# Side-chain swaps in a nanobody against UPF0122 protein GXY50_07440

## The two chains and the site

The target was UPF0122 protein GXY50_07440 from a Syntrophomonadaceae bacterium: MLEKLDKLVILFDFYGPLLTERQKQVFELHYEADLGLSEVAQQMAITRQGVFDLLKRTEQALERYEEKLMLVHRFQEDRKKIEEAYLILSRPDHNNTDLIAQAADRLAQVLNTDSIPKGVDGNGF

The starting binder was a 123-residue nanobody (VHH): QVQLVESGGGLVQAGGSLRLSCAASGATSSLKAVTWFRQAPGKEREFVAAVLLSTGVTTYLPSVKGRFTISRDNAKNTVYLQMSSLKPEDTAVYYCGGIVINDYYDDDGYDYWGQGTQVTVSS

Predicted structure:
């Protein structure tokens, strides 16, 4: 339950702009405002079954967008690279030139700055 | 309805650059995302890059990240794919696909497609 909610909230953060206004409203009322289906139904002036159906379609839409666009997956990959760079730079021997270059390389991949050939700028940072 | 038209393809040497355009016309206010795909001969269509038009958030296929940049010109209703450091394996027909609100039953999950533009990278 909590893992599913965390996943859905992350999906909504990225894909909310692709949802209809009703889909956004039902998601916000139920998942963010913590209203039950009957309370959401009253606020949206539809049936409880209508809320359930709209929530299911909203969840499916969010998952389908991730299957096509991979924004959440990419975000999580970039976070991993940032964490690896942090761990390298937090080492007692972080002044090692090779380690500094490795950390910089991970950060460059996150920033999309590694498009310049090595011979042009002299480093990848 | 929305129409998407790709352009900008061509023949380029490895290491070179091209900029592809995906021009949108028609009911473009309903267009929420634009995605670039590519398909090489004998292979399945492959995701390349995408942009959410409301936020500008982008994502890239790992093998093109750092070499390709997606951008847009809202005044022209056009999304660009700037390709640099091109490699022979980037050779493909490049398509743009569009997503609008309330249509997720498409076979490939996109509402609208362009006709494709050929990119050929020679070694």
């Amino acid at each position: 339950m909590l893992e599913k909610l965390d996943k859905l909230v992350i999906l909504f953060d990225f894909y909310g702009p692709l949802l209809t206004e009703r889909q956004k409203q039902v998601f916000e009322l139920h998942y963010e405002a913590d209203l039950g289906l009957s309370e959401v139904a009253q606020q949206m002036a539809i049936t409880r079954q209508g809320v359930f159906d709209l929530l299911k379609r909203t969840e499916q839409a969010l998952e389908r967008y991730e299957e096509k666009l991979m924004l959440v997956h990419r975000f999580q990959e970039d976070r991993k690279k940032i964490e690896e760079a942090y761990l390298i730079l937090s080492r007692p021997d972080h002044n090692n030139t090779d380690l500094i270059a490795q950390a910089a390389d991970r950060l460059a991949q996150v920033l999309n700055t590694d498009s310049i050939p090595k011979g042009v700028d002299g480093n990848g940072f | 309805q929305v129409q998407l038209v790709e352009s900008g393809g061509g023949l380029v040497q490895a290491g070179g650059s091209l900029r592809l355009s995906c021009a949108a016309s028609g009911a473009t206010s309903s267009l929420k995302a634009v995605t670039w795909f590519r398909q090489a001969p004998g292979k399945e269509r492959e995701f390349v890059a995408a942009v959410l038009l409301s936020t500008g958030v982008t994502t890239y296929l790992p093998s093109v990240k750092g070499r390709f940049t997606i951008s847009r010109d809202n005044a022209k209703n056009t999304v660009y794919l700037q390709m640099s450091s091109l490699k022979p394996e980037d050779t493909a027909v490049y398509y743009c696909g569009g997503i609008v609100i309330n249509d997720y039953y498409d076979d490939d999950g996109y509402d609208y497609w362009g006709q494709g533009t050929q990119v050929t990278v020679s070694s």

The target site was mostly helical. It included a hydrophobic group (F14, Y15, P17, L18, Y65, L69, M70 and L71), a polar stretch from T20 to Q23, and several basic side chains, among them R22, R57, R64, K68 and R74. Residues are numbered sequentially along each chain, not by an antibody scheme.

Every structure and binding outcome here was computed rather than measured. In each round, a script applied one or more swaps to the working design, meaning the best design up to that point. The starting nanobody could not be placed on the target with confidence.

## The CDR loops

Round 1 combined T55I in CDR2 with N102Y in CDR3. Neither original residue had contacts that could be assigned. In simulations of the complex, the variant was predicted to bind less favorably than the working design and was dropped. The larger, more hydrophobic side chains brought no settled pose, so there were no contacts to explain the decline.

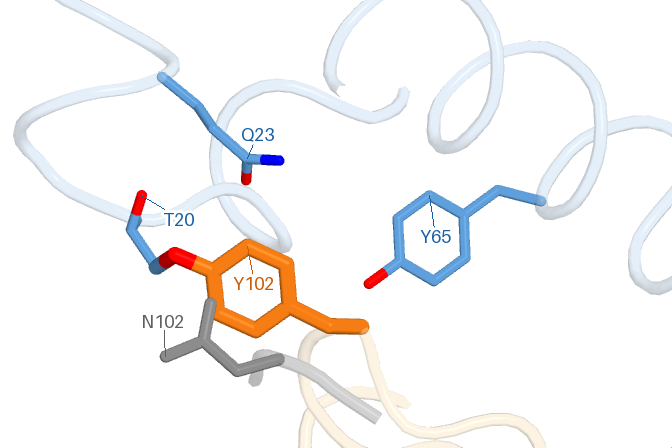
Binder swap N102Y, with the old side chain in gray, the new one in orange, and target T20, Q23 and Y65 in blue. Here and below, any dashes link polar atoms that lie close in one sampled model; the discussion ignores those that don't recur across predictions.

Round 2 paired T55S with I101G in CDR3, trimming two side chains whose partners were unknown. The variant looked like a worse binder in the models and was discarded. Its placement remained uncertain. Glycine may have loosened CDR3, but its effect could not be separated from that of the serine.

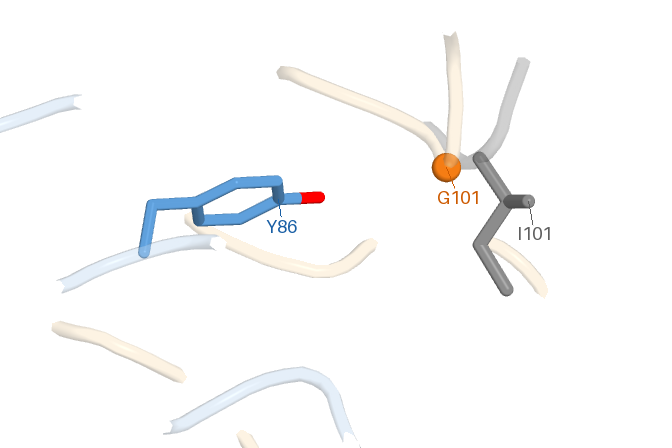
Binder swap I101G with target Y86, the old binder laid onto the new pose.

Round 3 made L52F in CDR2 and I99M, G109A and Y110L in CDR3, again at positions with no established contacts. The predicted affinity declined, and none was kept. No reliable pose emerged to show which swap was responsible.

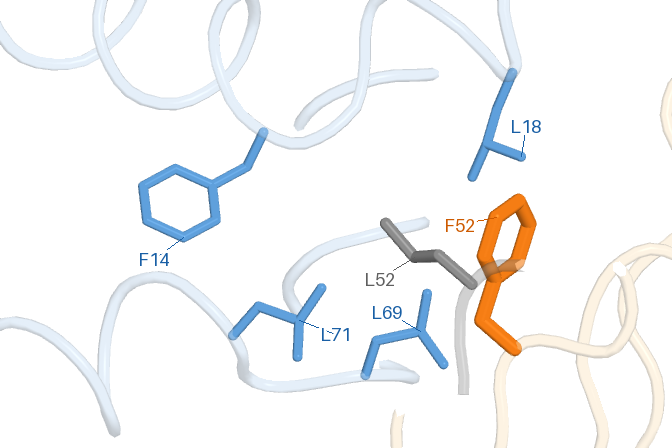
Binder swap L52F with target F14, L18, L69 and L71.

Round 4 tested Y104N alone, replacing a CDR3 aromatic ring of uncertain position with a small amide. The modelled variant bound about as favorably as the working design, which stayed unchanged. The complex was still poorly defined, and the ring apparently mattered little in this background.

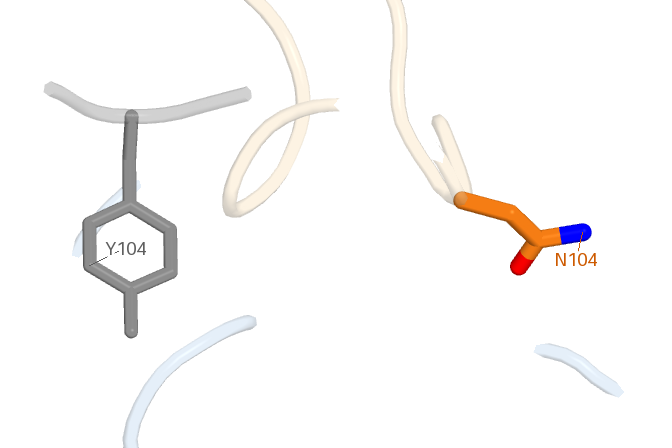
Binder swap Y104N, with the old binder laid onto the new pose and no target residue near enough to draw.

Round 5 introduced T55R, I99P, N102S and Y105K, none at a position with a known partner. The predictions made this look like a worse binder, and it was set aside. It too lacked a dependable pose. Added positive charge might suit a basic site poorly, and proline might distort CDR3, but neither idea was tested alone.

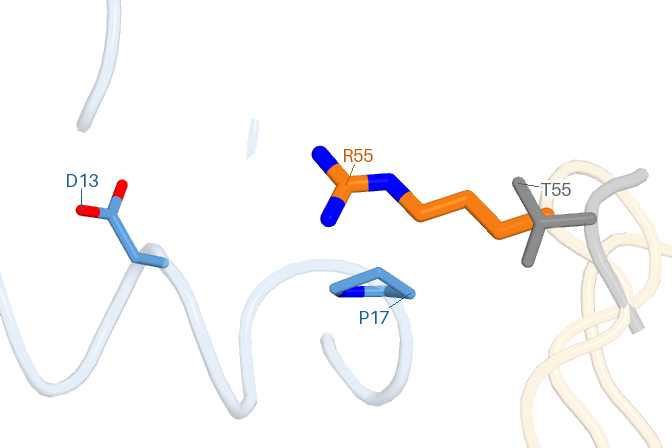
Binder swap T55R with target D13 and P17, the old binder laid onto the new pose.

Round 6 combined K32A in CDR1 with T59M in CDR2, removing a charge and a hydroxyl whose contacts were undefined. The computed affinity fell, so the starting sequence remained the working design. The variant's placement was too uncertain to suggest a cause.

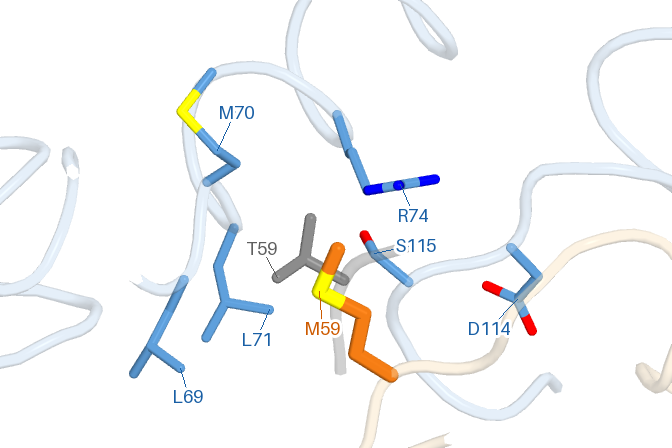
Binder swap T59M with target residues including L69, M70, L71 and R74.

## The first half of CDR3

Round 7 made the single swap I101V, shortening by one carbon an isoleucine with no assignable contacts. In the simulated complex, the variant was predicted to bind more favorably, and it became the working design. The nanobody now took a defined pose, with its V101 against target L18. Valine probably supplied enough hydrophobic surface to meet L18 while fitting the available space better than isoleucine.

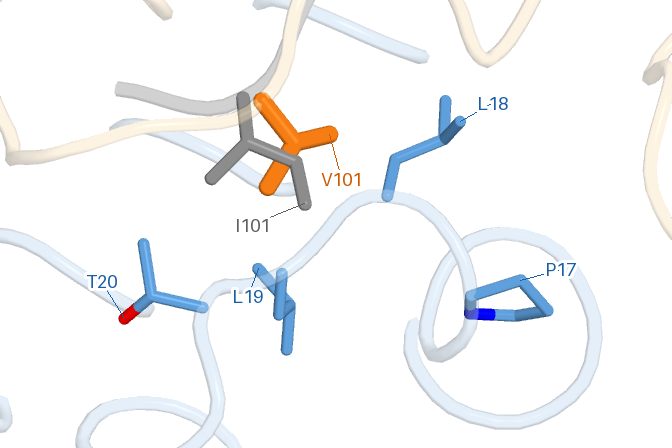
Binder swap I101V with target P17, L18, L19 and T20.

Round 8 combined I99W and D103Y. Binder I99 had rested against target Y65 and L69, while binder D103 had only grazed target T20. The variant looked like a far worse binder in the models and was rejected. The defined pose was lost. Tryptophan may have been too large for the space beside target Y65 and L69, although the new tyrosine could also have contributed.

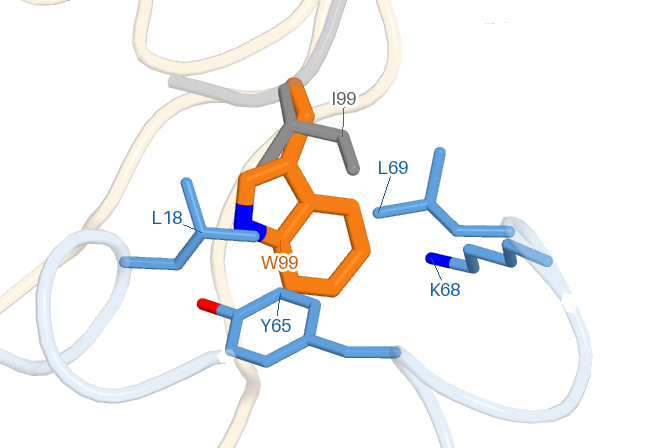
Binder swap I99W with target L18, Y65, K68 and L69, the variant laid onto the earlier design's pose.

## The base of CDR3

Round 9 tested D111E, lengthening an aspartate that had made no consistent contact with the target. The predicted affinity improved, and the swap was carried forward. Binder E111 lay against target K68 and formed a salt bridge with it, probably because the extra methylene brought the carboxylate within reach.

Elsewhere, binder D106 gained a salt bridge with target R57, and binder T59 and D103 gained hydrogen bonds to target R74 and the target E21 backbone, respectively. Packing was lost between binder P62 and target R74, and between binder I99 and target L69.

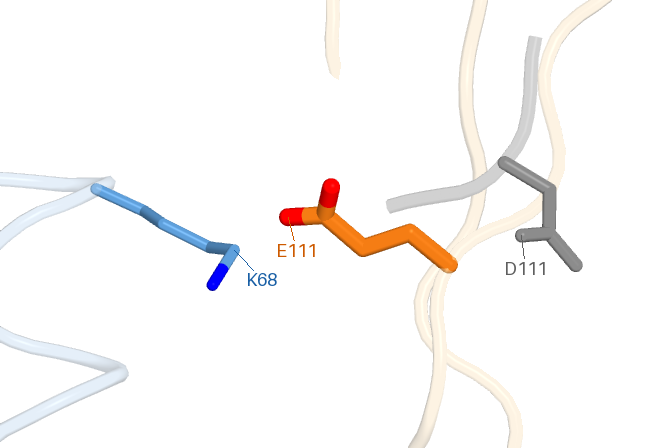
Binder swap D111E with target K68.

Round 10 made E111L, exchanging the glutamate paired with target K68 for an uncharged side chain. In the modelled complex, the variant bound about as favorably as the working design, so E111 stayed. Leucine lost the salt bridge but still lay against K68. Binder A33 gained packing with target L18 and L69, and binder T35 a hydrogen bond to the K68 backbone, while the bond from binder T59 to target R74 disappeared. These gains may have offset the lost charge pair. Reaching the lysine, which both glutamate and leucine did, seemed more important than negative charge alone.

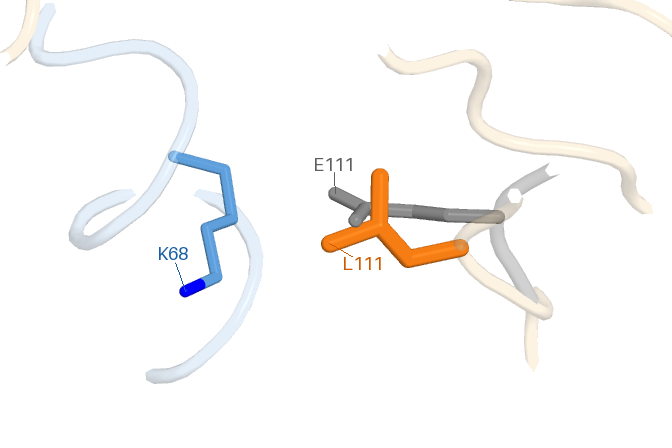
Binder swap E111L with target K68.

## CDR2 and the neighboring loops

Round 11 paired K32N with V57I. Binder K32 had brushed target P17 and L18, and binder V57 had just reached target L71. The variant looked like a better binder in the predictions, and both swaps were kept. Binder I57 packed against target F14 and L71, whereas N32 made only glancing contact with target L18. The binder A33 and T35 contacts seen in round 10 appeared again, while binder T59 lost its hydrogen bond to target R74 and binder V101 its packing with target T20. Fuller hydrophobic contact by isoleucine was a plausible cause, but removing the lysine's charge may also have helped.

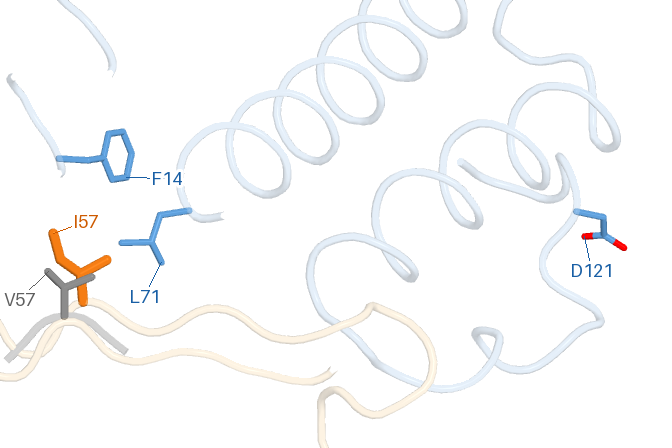
Binder swap V57I with target F14, L71 and D121.

Round 12 combined the reversion I57V with V101F. Binder I57 had contacted target F14 and L71, and V101 had contacted target L18. The computed affinity dropped sharply, and the working design was retained. The variant could no longer be placed reliably. Because valine at 57 had supported a defined pose before, the bulky phenylalanine was the likelier cause, though it was not tested alone.

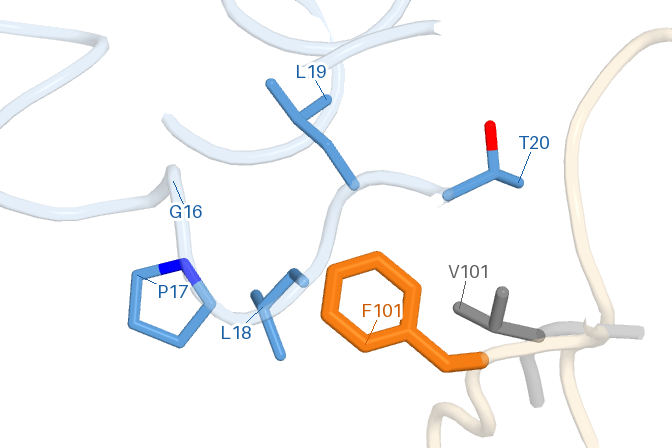
Binder swap V101F with target G16, P17, L18, L19 and T20.

Round 13 tested D107F in CDR3, where the aspartate had lightly touched target T20 and Q23. In simulations, the variant was predicted to bind far less favorably, and it was dropped. This one swap left the nanobody without a settled pose. The aspartate's sparse contacts did not explain so large a loss, which suggested that the loop could not accommodate a large aromatic ring here.

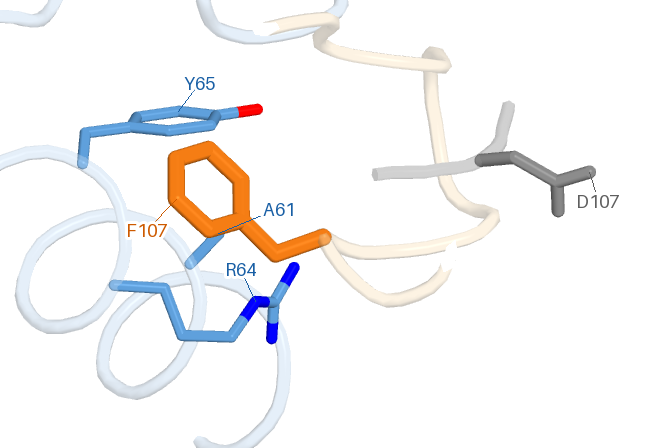
Binder swap D107F with target A61, R64 and Y65, the variant laid onto the earlier design's pose.

Round 14 made A50W and L52M in CDR2. Binder A50 had sat against target L69, and L52 against target L18 and L71. The modelled variant looked like a much worse binder and was not kept. It took a different pose, with binder W50 on target L87, I88 and R91, and binder M52 on target E84, L87 and I88. Tryptophan probably could not fit where alanine had met L69, although a role for methionine was not excluded.

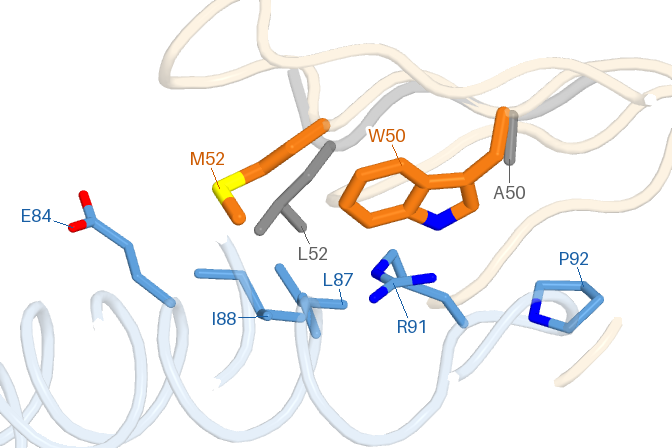
Binder swaps L52M and A50W with target E84, L87, I88, R91 and P92, the old binder laid onto the new pose.

## CDR3 along the target helices

Round 15 paired V101A with G109L. Binder V101 had leaned on target L18, and the backbone of binder G109 had hydrogen-bonded to target Y65. The predicted affinity declined steeply, and both swaps were discarded. No trustworthy pose remained. Alanine may have been too short to cover L18, or leucine may have blocked the backbone's close approach to Y65.

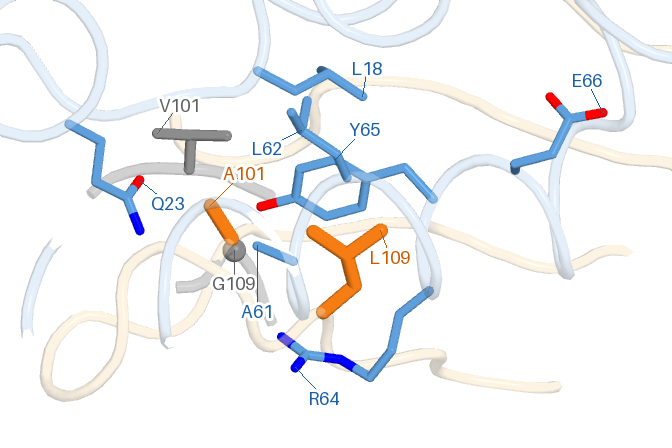
Binder swaps G109L and V101A with target residues including L18, Q23, R64 and Y65, the variant laid onto the earlier design's pose.

Round 16 introduced L52I, T58Q, D107G and D108P. In CDR2, L52 had packed against target L18 and L71, and T58 had had no regular partner. In CDR3, D107 had skimmed target T20 and Q23, while D108 had formed a hydrogen bond with target Q23 and a salt bridge with target R64. The simulated variant was predicted to bind more favorably, and all four swaps entered the working design.

Binder I52 retained target L18 and L71 and added Y15, and binder P108 packed against target A61 and R64. Binder Q58 made slight contact with target L71, as G107 did with target Q23, R57, A61 and Y65. Binder D106 gained a backbone hydrogen bond to target Q23 and packing with L54. Binder T55 met target P17, while binder I99 lost contact with target L18. Glycine and proline may have shaped the loop to fit the helices, compensating for the lost salt bridge, but no single swap could be credited.

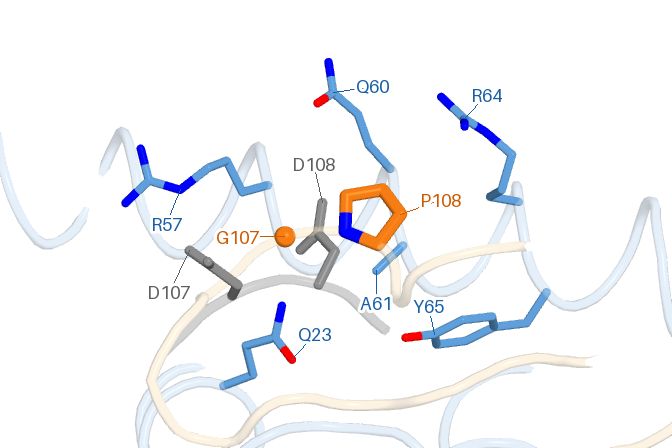
Binder swaps D108P and D107G with target Q23, R57, Q60, A61, R64 and Y65.

Round 17 combined Y104N and Y110K, replacing two tyrosines that had no persistent contact with the target. The variant looked like a better binder in the models and was adopted. Neither new side chain engaged the target consistently. However, binder framework residue F37 gained packing with target K68, and the binder G107 backbone gained a hydrogen bond to target Q23. The benefit was probably indirect, perhaps through loop shape. Y104N had been neutral in round 4, but in a background too different to assign this gain to Y110K.

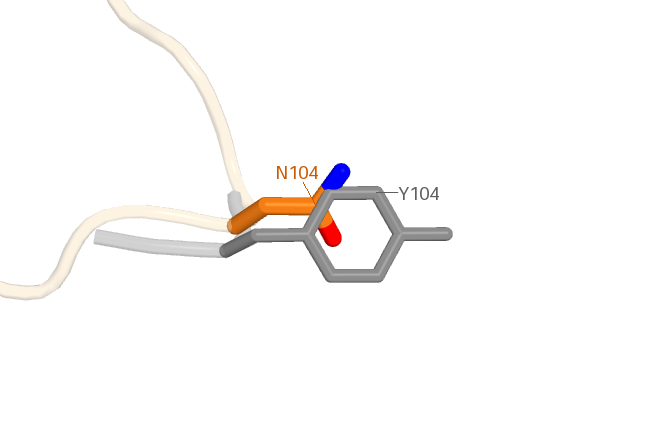
Binder swap Y104N, with no target residue near enough to draw.

## The whole interface

The round 17 variant was the best design overall: QVQLVESGGGLVQAGGSLRLSCAASGATSSLNAVTWFRQAPGKEREFVAAVILSTGIQTYLPSVKGRFTISRDNAKNTVYLQMSSLKPEDTAVYYCGGIVVNDNYDGPGKEYWGQGTQVTVSS

It carried K32N, L52I, V57I, T58Q, I101V, Y104N, D107G, D108P, Y110K and D111E. It was predicted to bind far better than the starting nanobody, and its interface was modelled with confidence.

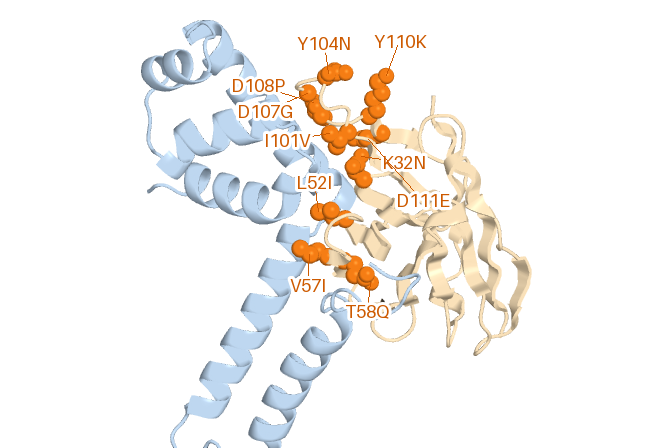
The final complex, with the target in pale blue, the binder in pale orange, and side chains that differ from the start as orange spheres.

On the target's hydrophobic surface, the predictions favored small or branched aliphatic side chains. Binder A33, A50, I52, I57, I99 and V101 together covered target Y15, L18, Y65, L69 and L71. Valine was the preferred residue at binder position 101, outperforming isoleucine in a direct comparison. The binder framework extended the interface, with F47 on target L69 and M70, and F37 and W113 on target K68.

Along the polar and basic part of the site, the predictions favored acidic residues at binder positions 103 and 106, with D103 hydrogen-bonded to the target E21 backbone and D106 paired with target R22. They also favored a compact G107, P108 and G109 segment, whose backbone bonded to target Q23 and Y65. Binder position 111 called for a side chain that reached target K68. Glutamate did so, and in the final model also paired with target R64, although leucine had served about as well.

The main feature to avoid, according to the predictions, was added bulk where the loops lay close to the target. Every large predicted loss involved a bigger side chain at binder position 50, 99, 101, 107 or 109, although only D107F was tested alone. The models favored modest adjustments of reach and shape at these contacts over large aromatic replacements.